Biochemist: The target is a DUF5615 domain-containing protein from a Chloroflexota bacterium: MPLALLCDEHIDYDIIVGLVGQGIDAVSAQQIGLAATDDALILAEARRLGRVIYTGDDDYLLLNSSGILHPGIFYHHPLKYSIGQAIDAVATACQVLSAEEMANRVEFL

The starting design is an 85-residue minibinder: SKAIDAMFEEAMEKGSEGSVQKAVNFAGKQMQKAAGSRSPEIKRIRMLMTETIKQIKNSMGKPDKLRLFLKFLRILLYRLLQAMA

Structure prediction before any mutation:
């Protein structure tokens, strides 16, 4: 099964729509009631839900370095990709990488 | 193996048509060896490799995207070899 995603609030909504259109189980933090929630709490909820976090926010990289356990983080700088390029990269990562490979890891896209 | 890693590292570093084609051809050869398998796992790996190769060909001239998809193809190649063993 492809990896499921919890997208942080800054991920362009059109990217989330495109991921869902390609069959990826992607939701935003806002959709599950986590808007304006502390990043550490978002990591804890992602772990409870078994969802890899998709973000461009460096704060998640700092939390990973601190040793907080999580199901994985997909990270790229917000300006690295067009919307279409981001959809392609993220959807492929969800299909290629396993939950075991992603646990407590950052994948730089 | 070291040879596979060196081939993919060269393709990711240079991004040249020749170096990329070498890596793609090697992966394609392994996919062909696995073509008769009834394993659902091998069928899924081969499907993902096919799509990843399409993305590699579409990413020529885009170094960051090309490197990302070459990394994915190498991961899939090792899984294919493991599943065939």
């Amino acid at each position: 099964m492809p990896l499921a995603l919890l997208c942080d609030e800054h991920i362009d909504y059109d990217i989330i729509v495109g991921l869902v259109g390609q069959g990826i189980d992607a939701v935003s933090a806002q959709q599950i009631g986590l808007a304006a929630t502390d990043d550490a709490l978002i990591l804890a909820e992602a772990r409870r839900l078994g969802r890899v976090i998709y973000t461009g926010d460096d704060d998640y990289l700092l939390l990973n370095s601190s040793g907080i356990l999580h199901p994985g983080i997909f990270y790229h700088h917000p300006l690295k990709y067009s919307i279409g390029q981001a959809i392609d990269a993220v959807a492929t990562a969800c299909q290629v990488l396993s939950a075991e490979e992603m646990a407590n890891r950052v994948e730089f896209l | 193996s070291k040879a596979i890693d060196a081939m993919f590292e060269e393709a990711m570093e240079k991004g040249s048509e020749g170096s990329v084609q070498k890596a793609v051809n090697f992966a394609g050869k392994q996919m062909q060896k696995a073509a008769g398998s009834r394993s659902p796992e091998i069928k899924r790996i081969r499907m993902l490799m096919t799509e990843t190769i399409k993305q590699i060909k579409n990413s020529m001239g885009k170094p960051d995207k090309l490197r990302l998809f070459l990394k994915f193809l190498r991961i899939l190649l090792y899984r294919l070899l493991q599943a065939m063993a």

How does it sit on the target?

Structural biologist: Every structure and effect described here comes from computational prediction, not measurement. The binder mainly uses helix 4, laying L68, F69, F72, I75 and L76 against a largely nonpolar patch that includes target A89, T92, A93, V96 and L109. Around it, binder K65, K71 and R79 form salt bridges with target D88, E107 and E101, respectively. Binder D64 meets target K80, and L48, from binder helix 3, rests on target Q95.

Biochemist: Taking that design as the baseline, does R79K leave binding better or worse?

Structural biologist: Better, by prediction, so it becomes the baseline. Like arginine, lysine at this helix 4 position pairs with target E101 and hydrogen-bonds to the backbone of target V96. The contacts don't explain the gain.

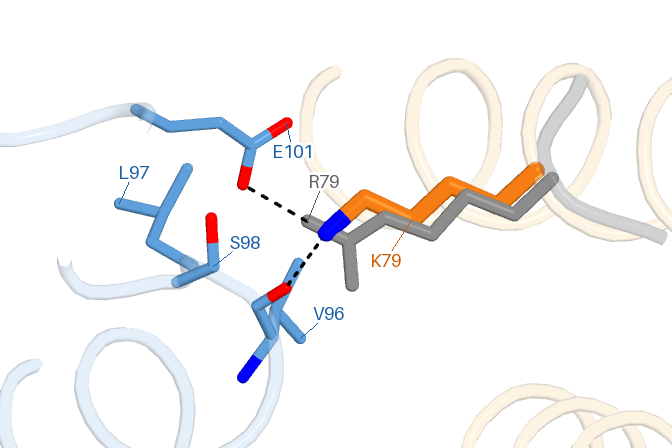
R79K beside target V96, L97 and E101, with the old side chain gray, the new one orange and target residues blue. The close-ups each come from a single predicted structure, whose polar contacts are dashed; the text goes by what most predictions agree on, which may be fewer bonds.

Biochemist: Does R44K+F72L make the association less stable?

Structural biologist: Yes, it is predicted to be less stable, and the baseline stays. On helix 3, R44 hydrogen-bonds to the backbone of target Q95, whereas lysine only grazes target M1. Leucine at 72 keeps target T92 and V96 but loses A93, and binder K79 loses its backbone hydrogen bond. Either edit could be responsible.

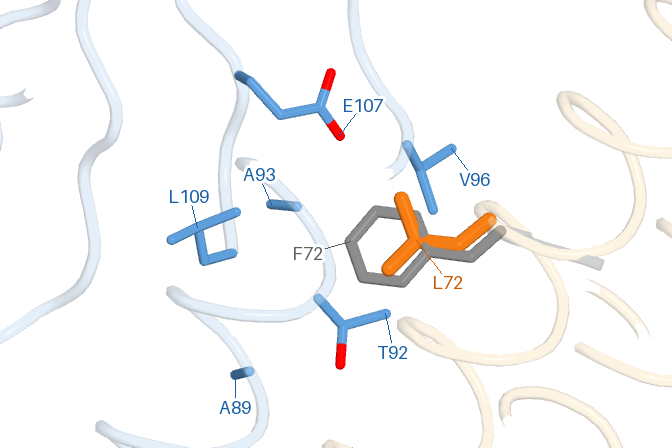
F72L among target T92, A93 and V96.

Biochemist: How does F69I affect the bound state?

Structural biologist: The modelled bound state is greatly destabilised. F69 lies against target D88 and T92, and the isoleucine design cannot be placed reliably. A compact, branched side chain may be unable to cover the surface that the flat ring does.

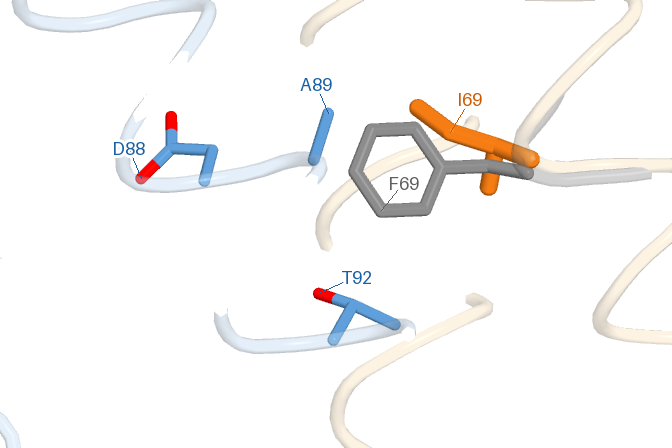
F69I overlaid on the baseline pose, near target D88, A89 and T92.

Biochemist: Does L76Y strengthen binding?

Structural biologist: No, predicted binding gets much weaker. L76 sits against target V96, and with tyrosine no dependable arrangement emerges. Perhaps the larger ring does not fit there.

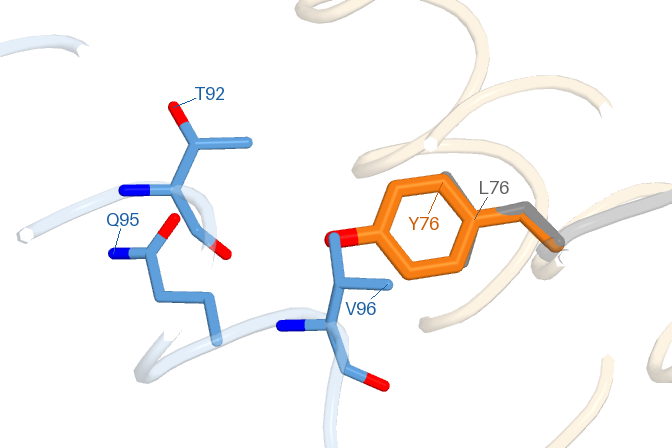
L76Y overlaid on the baseline pose, near target T92, Q95 and V96.

Biochemist: Would K71S+I75M make this binder worse or better?

Structural biologist: Far worse, the prediction says. K71 pairs with target E107 and hydrogen-bonds to the backbone of target F108, while I75 touches target V96. Serine lacks lysine's charge and reach, and methionine is more flexible than isoleucine. Either might matter, but the new placement is uncertain and the effects can't be separated.

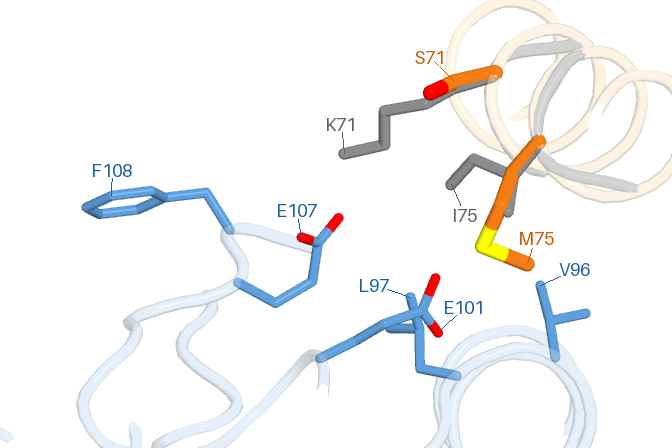
K71S+I75M overlaid on the baseline pose, near target V96, E107 and F108.

Biochemist: What's the binding outcome of I75F?

Structural biologist: A large predicted reduction, with no clear docking position. An aromatic ring is probably too bulky where isoleucine meets target V96. The baseline still carries only R79K.

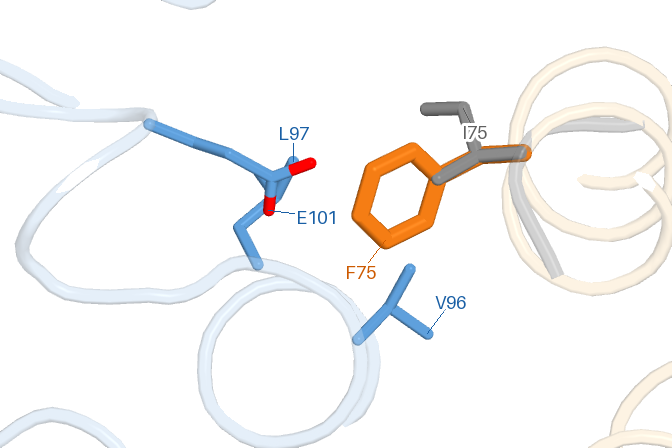
I75F overlaid on the baseline pose, near target V96, L97 and E101.

Biochemist: Tell me whether L68V binds better or worse than the baseline.

Structural biologist: Better, as modelled, and the edit is kept. Leucine touches target A89 and L109, while valine keeps only L109. Elsewhere, binder F69 gains target A89, binder Q55 meets target D88, and binder K65 trades its salt bridge with D88 for contact with target Y81. The smaller side chain may let its neighbours settle differently.

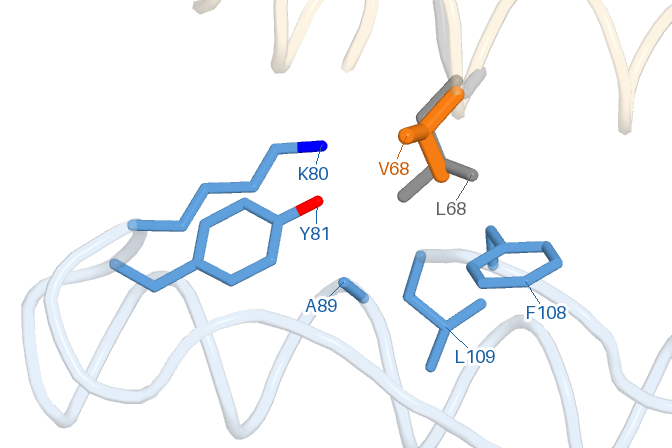
L68V among target Y81, A89 and L109.

Biochemist: Does L76F make the association less stable?

Structural biologist: Yes, much less stable in the prediction. Leucine's contact with target V96 gives way to an unresolved binding geometry. Phenylalanine lacks tyrosine's hydroxyl, so the ring's size or shape is the likelier problem for both.

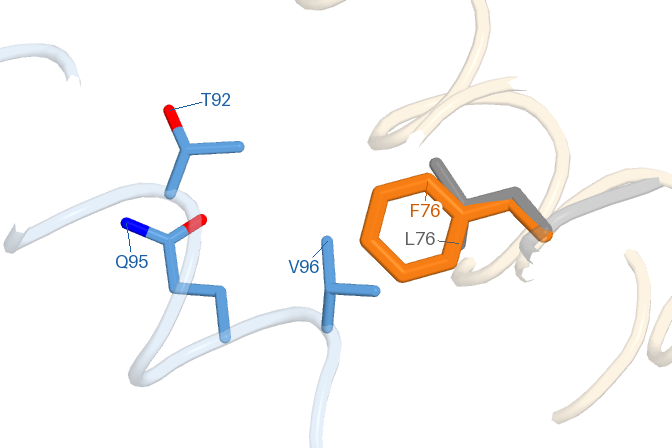
L76F overlaid on the baseline pose, near target T92, Q95 and V96.

Biochemist: How would you characterise the impact of Q55Y+F72I?

Structural biologist: The computed bound state is strongly destabilised. In the baseline, Q55 on helix 3 touches target D88, and F72 spans target T92, A93 and V96. Added bulk at 55 or the lost ring at 72 could be the cause, but there is no trustworthy structure to inspect.

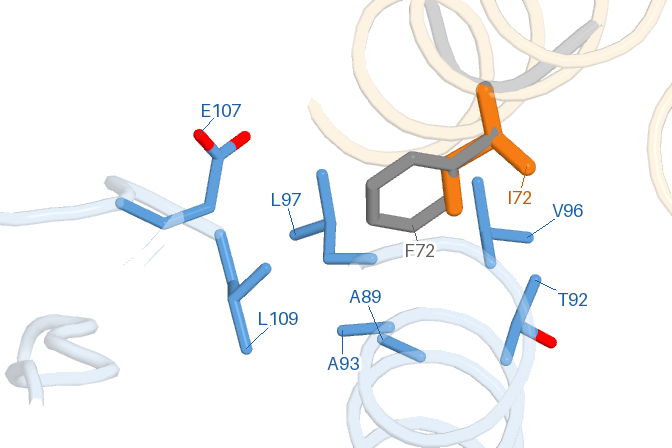
F72I overlaid on the baseline pose, near target T92, A93 and V96.

Biochemist: Does I75A strengthen binding?

Structural biologist: No, binding is expected to be far weaker, and the binder's position becomes uncertain. Alanine's single methyl group probably cannot replace isoleucine's contact with target V96.

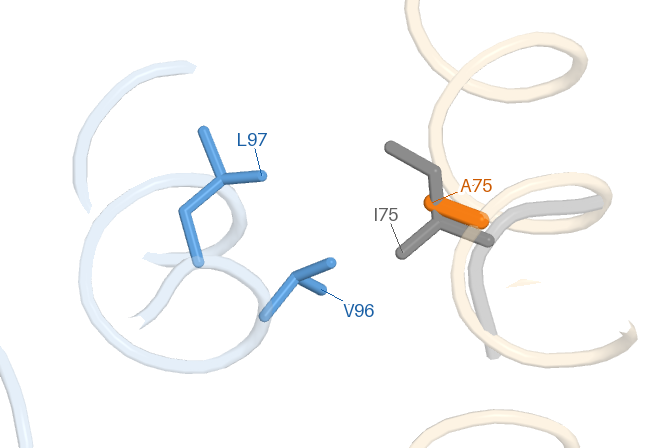
I75A beside target V96 and L97.

Biochemist: Hypothetically, would F72W make binding worse or better?

Structural biologist: Much worse, by prediction, with no reliable placement. Tryptophan is still aromatic, but its double ring may be too large for phenylalanine's seat on target T92, A93 and V96.

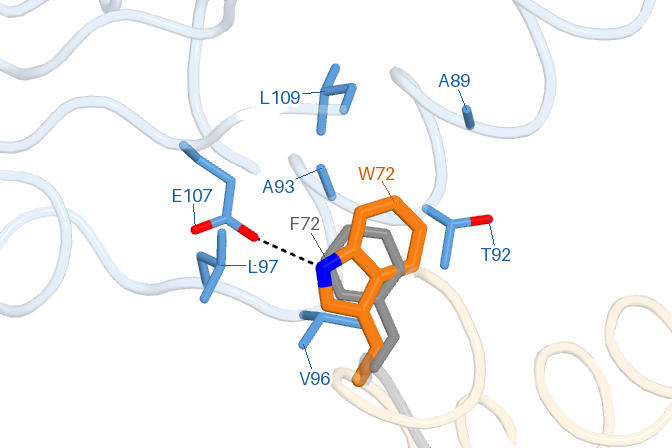
F72W among target T92, A93, V96 and L109.

Biochemist: What's the outcome of R44L+L76S?

Structural biologist: A large drop in predicted binding. Leucine's side chain cannot make arginine's hydrogen bond to the backbone of target Q95, and serine offers target V96 little nonpolar surface. The complex is poorly defined, and neither edit can be blamed alone.

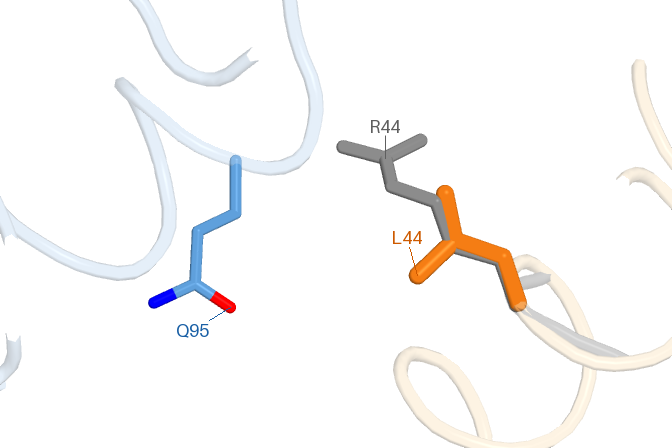
R44L overlaid on the baseline pose, near target Q95.

Biochemist: Does I75V leave binding better or worse?

Structural biologist: Far worse, as computed, without a convincing docked arrangement. Valine keeps the branching but has one carbon fewer to offer target V96. With alanine and phenylalanine also faring badly, this position seems to need isoleucine's particular size and shape.

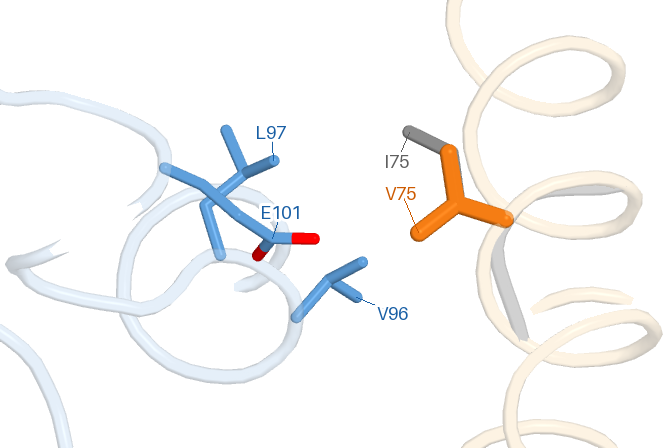
I75V overlaid on the baseline pose, near target V96, L97 and E101.

Biochemist: Does R44H make the association less stable?

Structural biologist: Yes, predicted stability falls sharply, and the new contacts can't be read with confidence. Histidine is shorter and mostly neutral, so it may miss the backbone of target Q95 that arginine reaches. The baseline remains R79K+L68V.

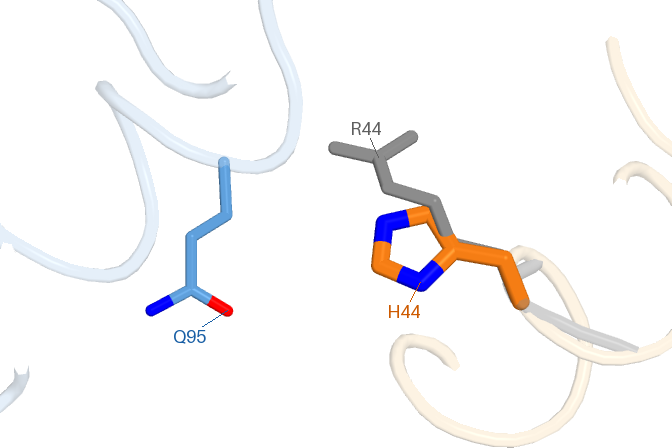
R44H overlaid on the baseline pose, near target Q95.

Biochemist: What does K65L do to the bound state?

Structural biologist: It greatly stabilises the modelled complex and joins the baseline. K65, already without its salt bridge, lies against target Y81 and Q85. Leucine keeps both contacts, and binder F72 gains target L97. A nonpolar side chain plausibly fills this spot without the cost of partly burying a charge.

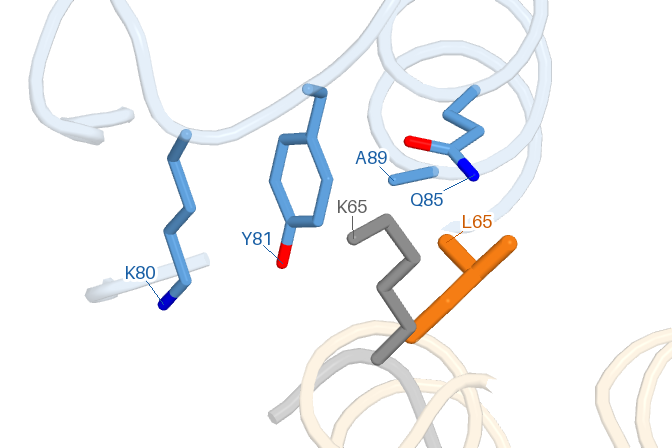
K65L beside target Y81 and Q85.

Biochemist: Does V68K strengthen binding?

Structural biologist: No, predicted binding is much weaker, so valine stays. Lysine still touches target L109 and adds a hydrogen bond to the backbone of target F108. However, binder K71 loses its own bond to that backbone, and binder F72 loses target L97 and L109. The new bond seems to come at its neighbours' expense.

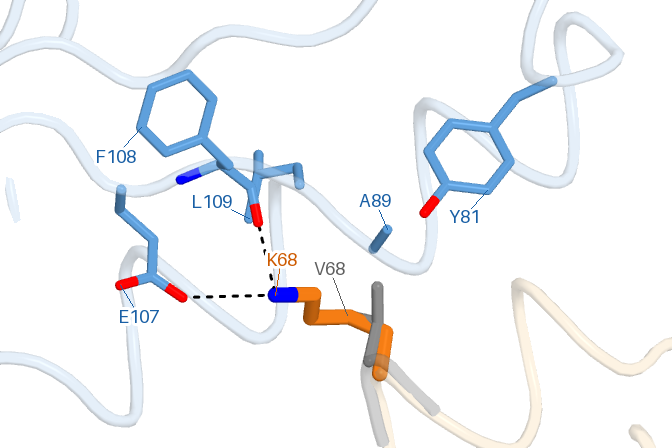
V68K among target E107, F108 and L109.

Biochemist: Would Q55K+Q82R make the binder worse or better?

Structural biologist: Better, in the prediction, and both edits are kept. Where glutamine simply touches target D88, K55 forms a salt bridge with it and hydrogen-bonds to target T92. Position 82 on helix 4 has no consistent target contact before or after. The new contacts are suggestive, but no design separates the two edits.

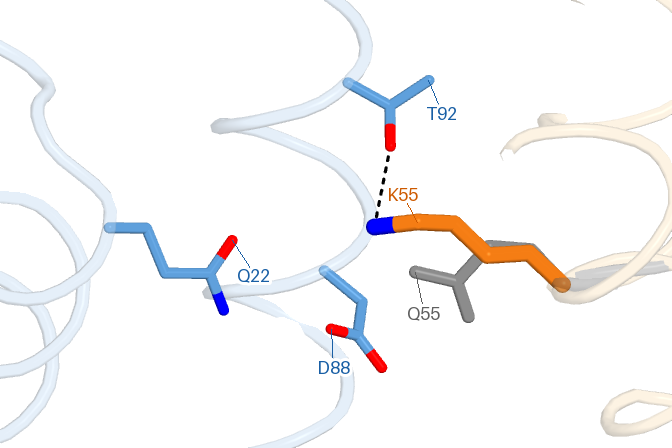
Q55K near target Q22, D88 and T92.

Biochemist: Which design is best overall?

Structural biologist: The one carrying Q55K+K65L+L68V+R79K+Q82R, which has a confidently modelled interface and is predicted to bind far better than the start: SKAIDAMFEEAMEKGSEGSVQKAVNFAGKQMQKAAGSRSPEIKRIRMLMTETIKKIKNSMGKPDLLRVFLKFLRILLYKLLRAMA

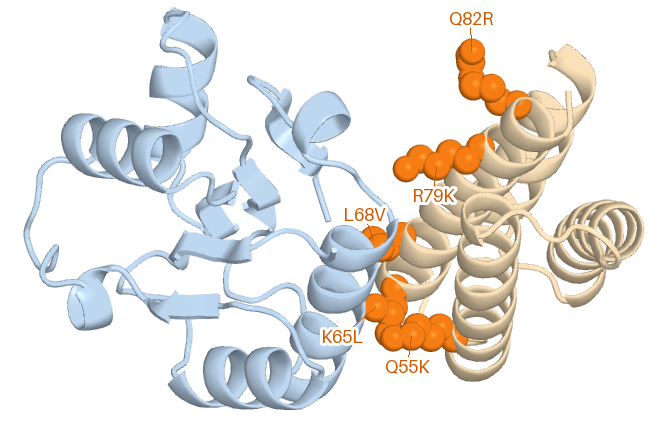
The final complex, with the target pale blue, the binder pale orange and side chains that differ from the start as orange spheres.

Biochemist: So what does this target want from a binder?

Structural biologist: The predictions favor a closely fitted nonpolar face on helix 4. That means phenylalanines at 69 and 72 around target T92, isoleucine at 75 and leucine at 76 on target V96, leucine at 65 against target Y81 and Q85, and a small valine at 68 on target L109.

Around that face, they favor long, positively charged side chains. Binder K55, K71 and K79 pair with target D88, E107 and E101, and binder R44 reaches the backbone of target Q95, though the evidence for 55 and 71 comes only from paired edits.

They argue against rings at 75 or 76, a smaller side chain at 75, isoleucine at 69, tryptophan at 72, histidine at 44 and lysine at 68. Being hydrophobic appears not to be enough at the centre of this site, where each side chain also needs to match in size and shape.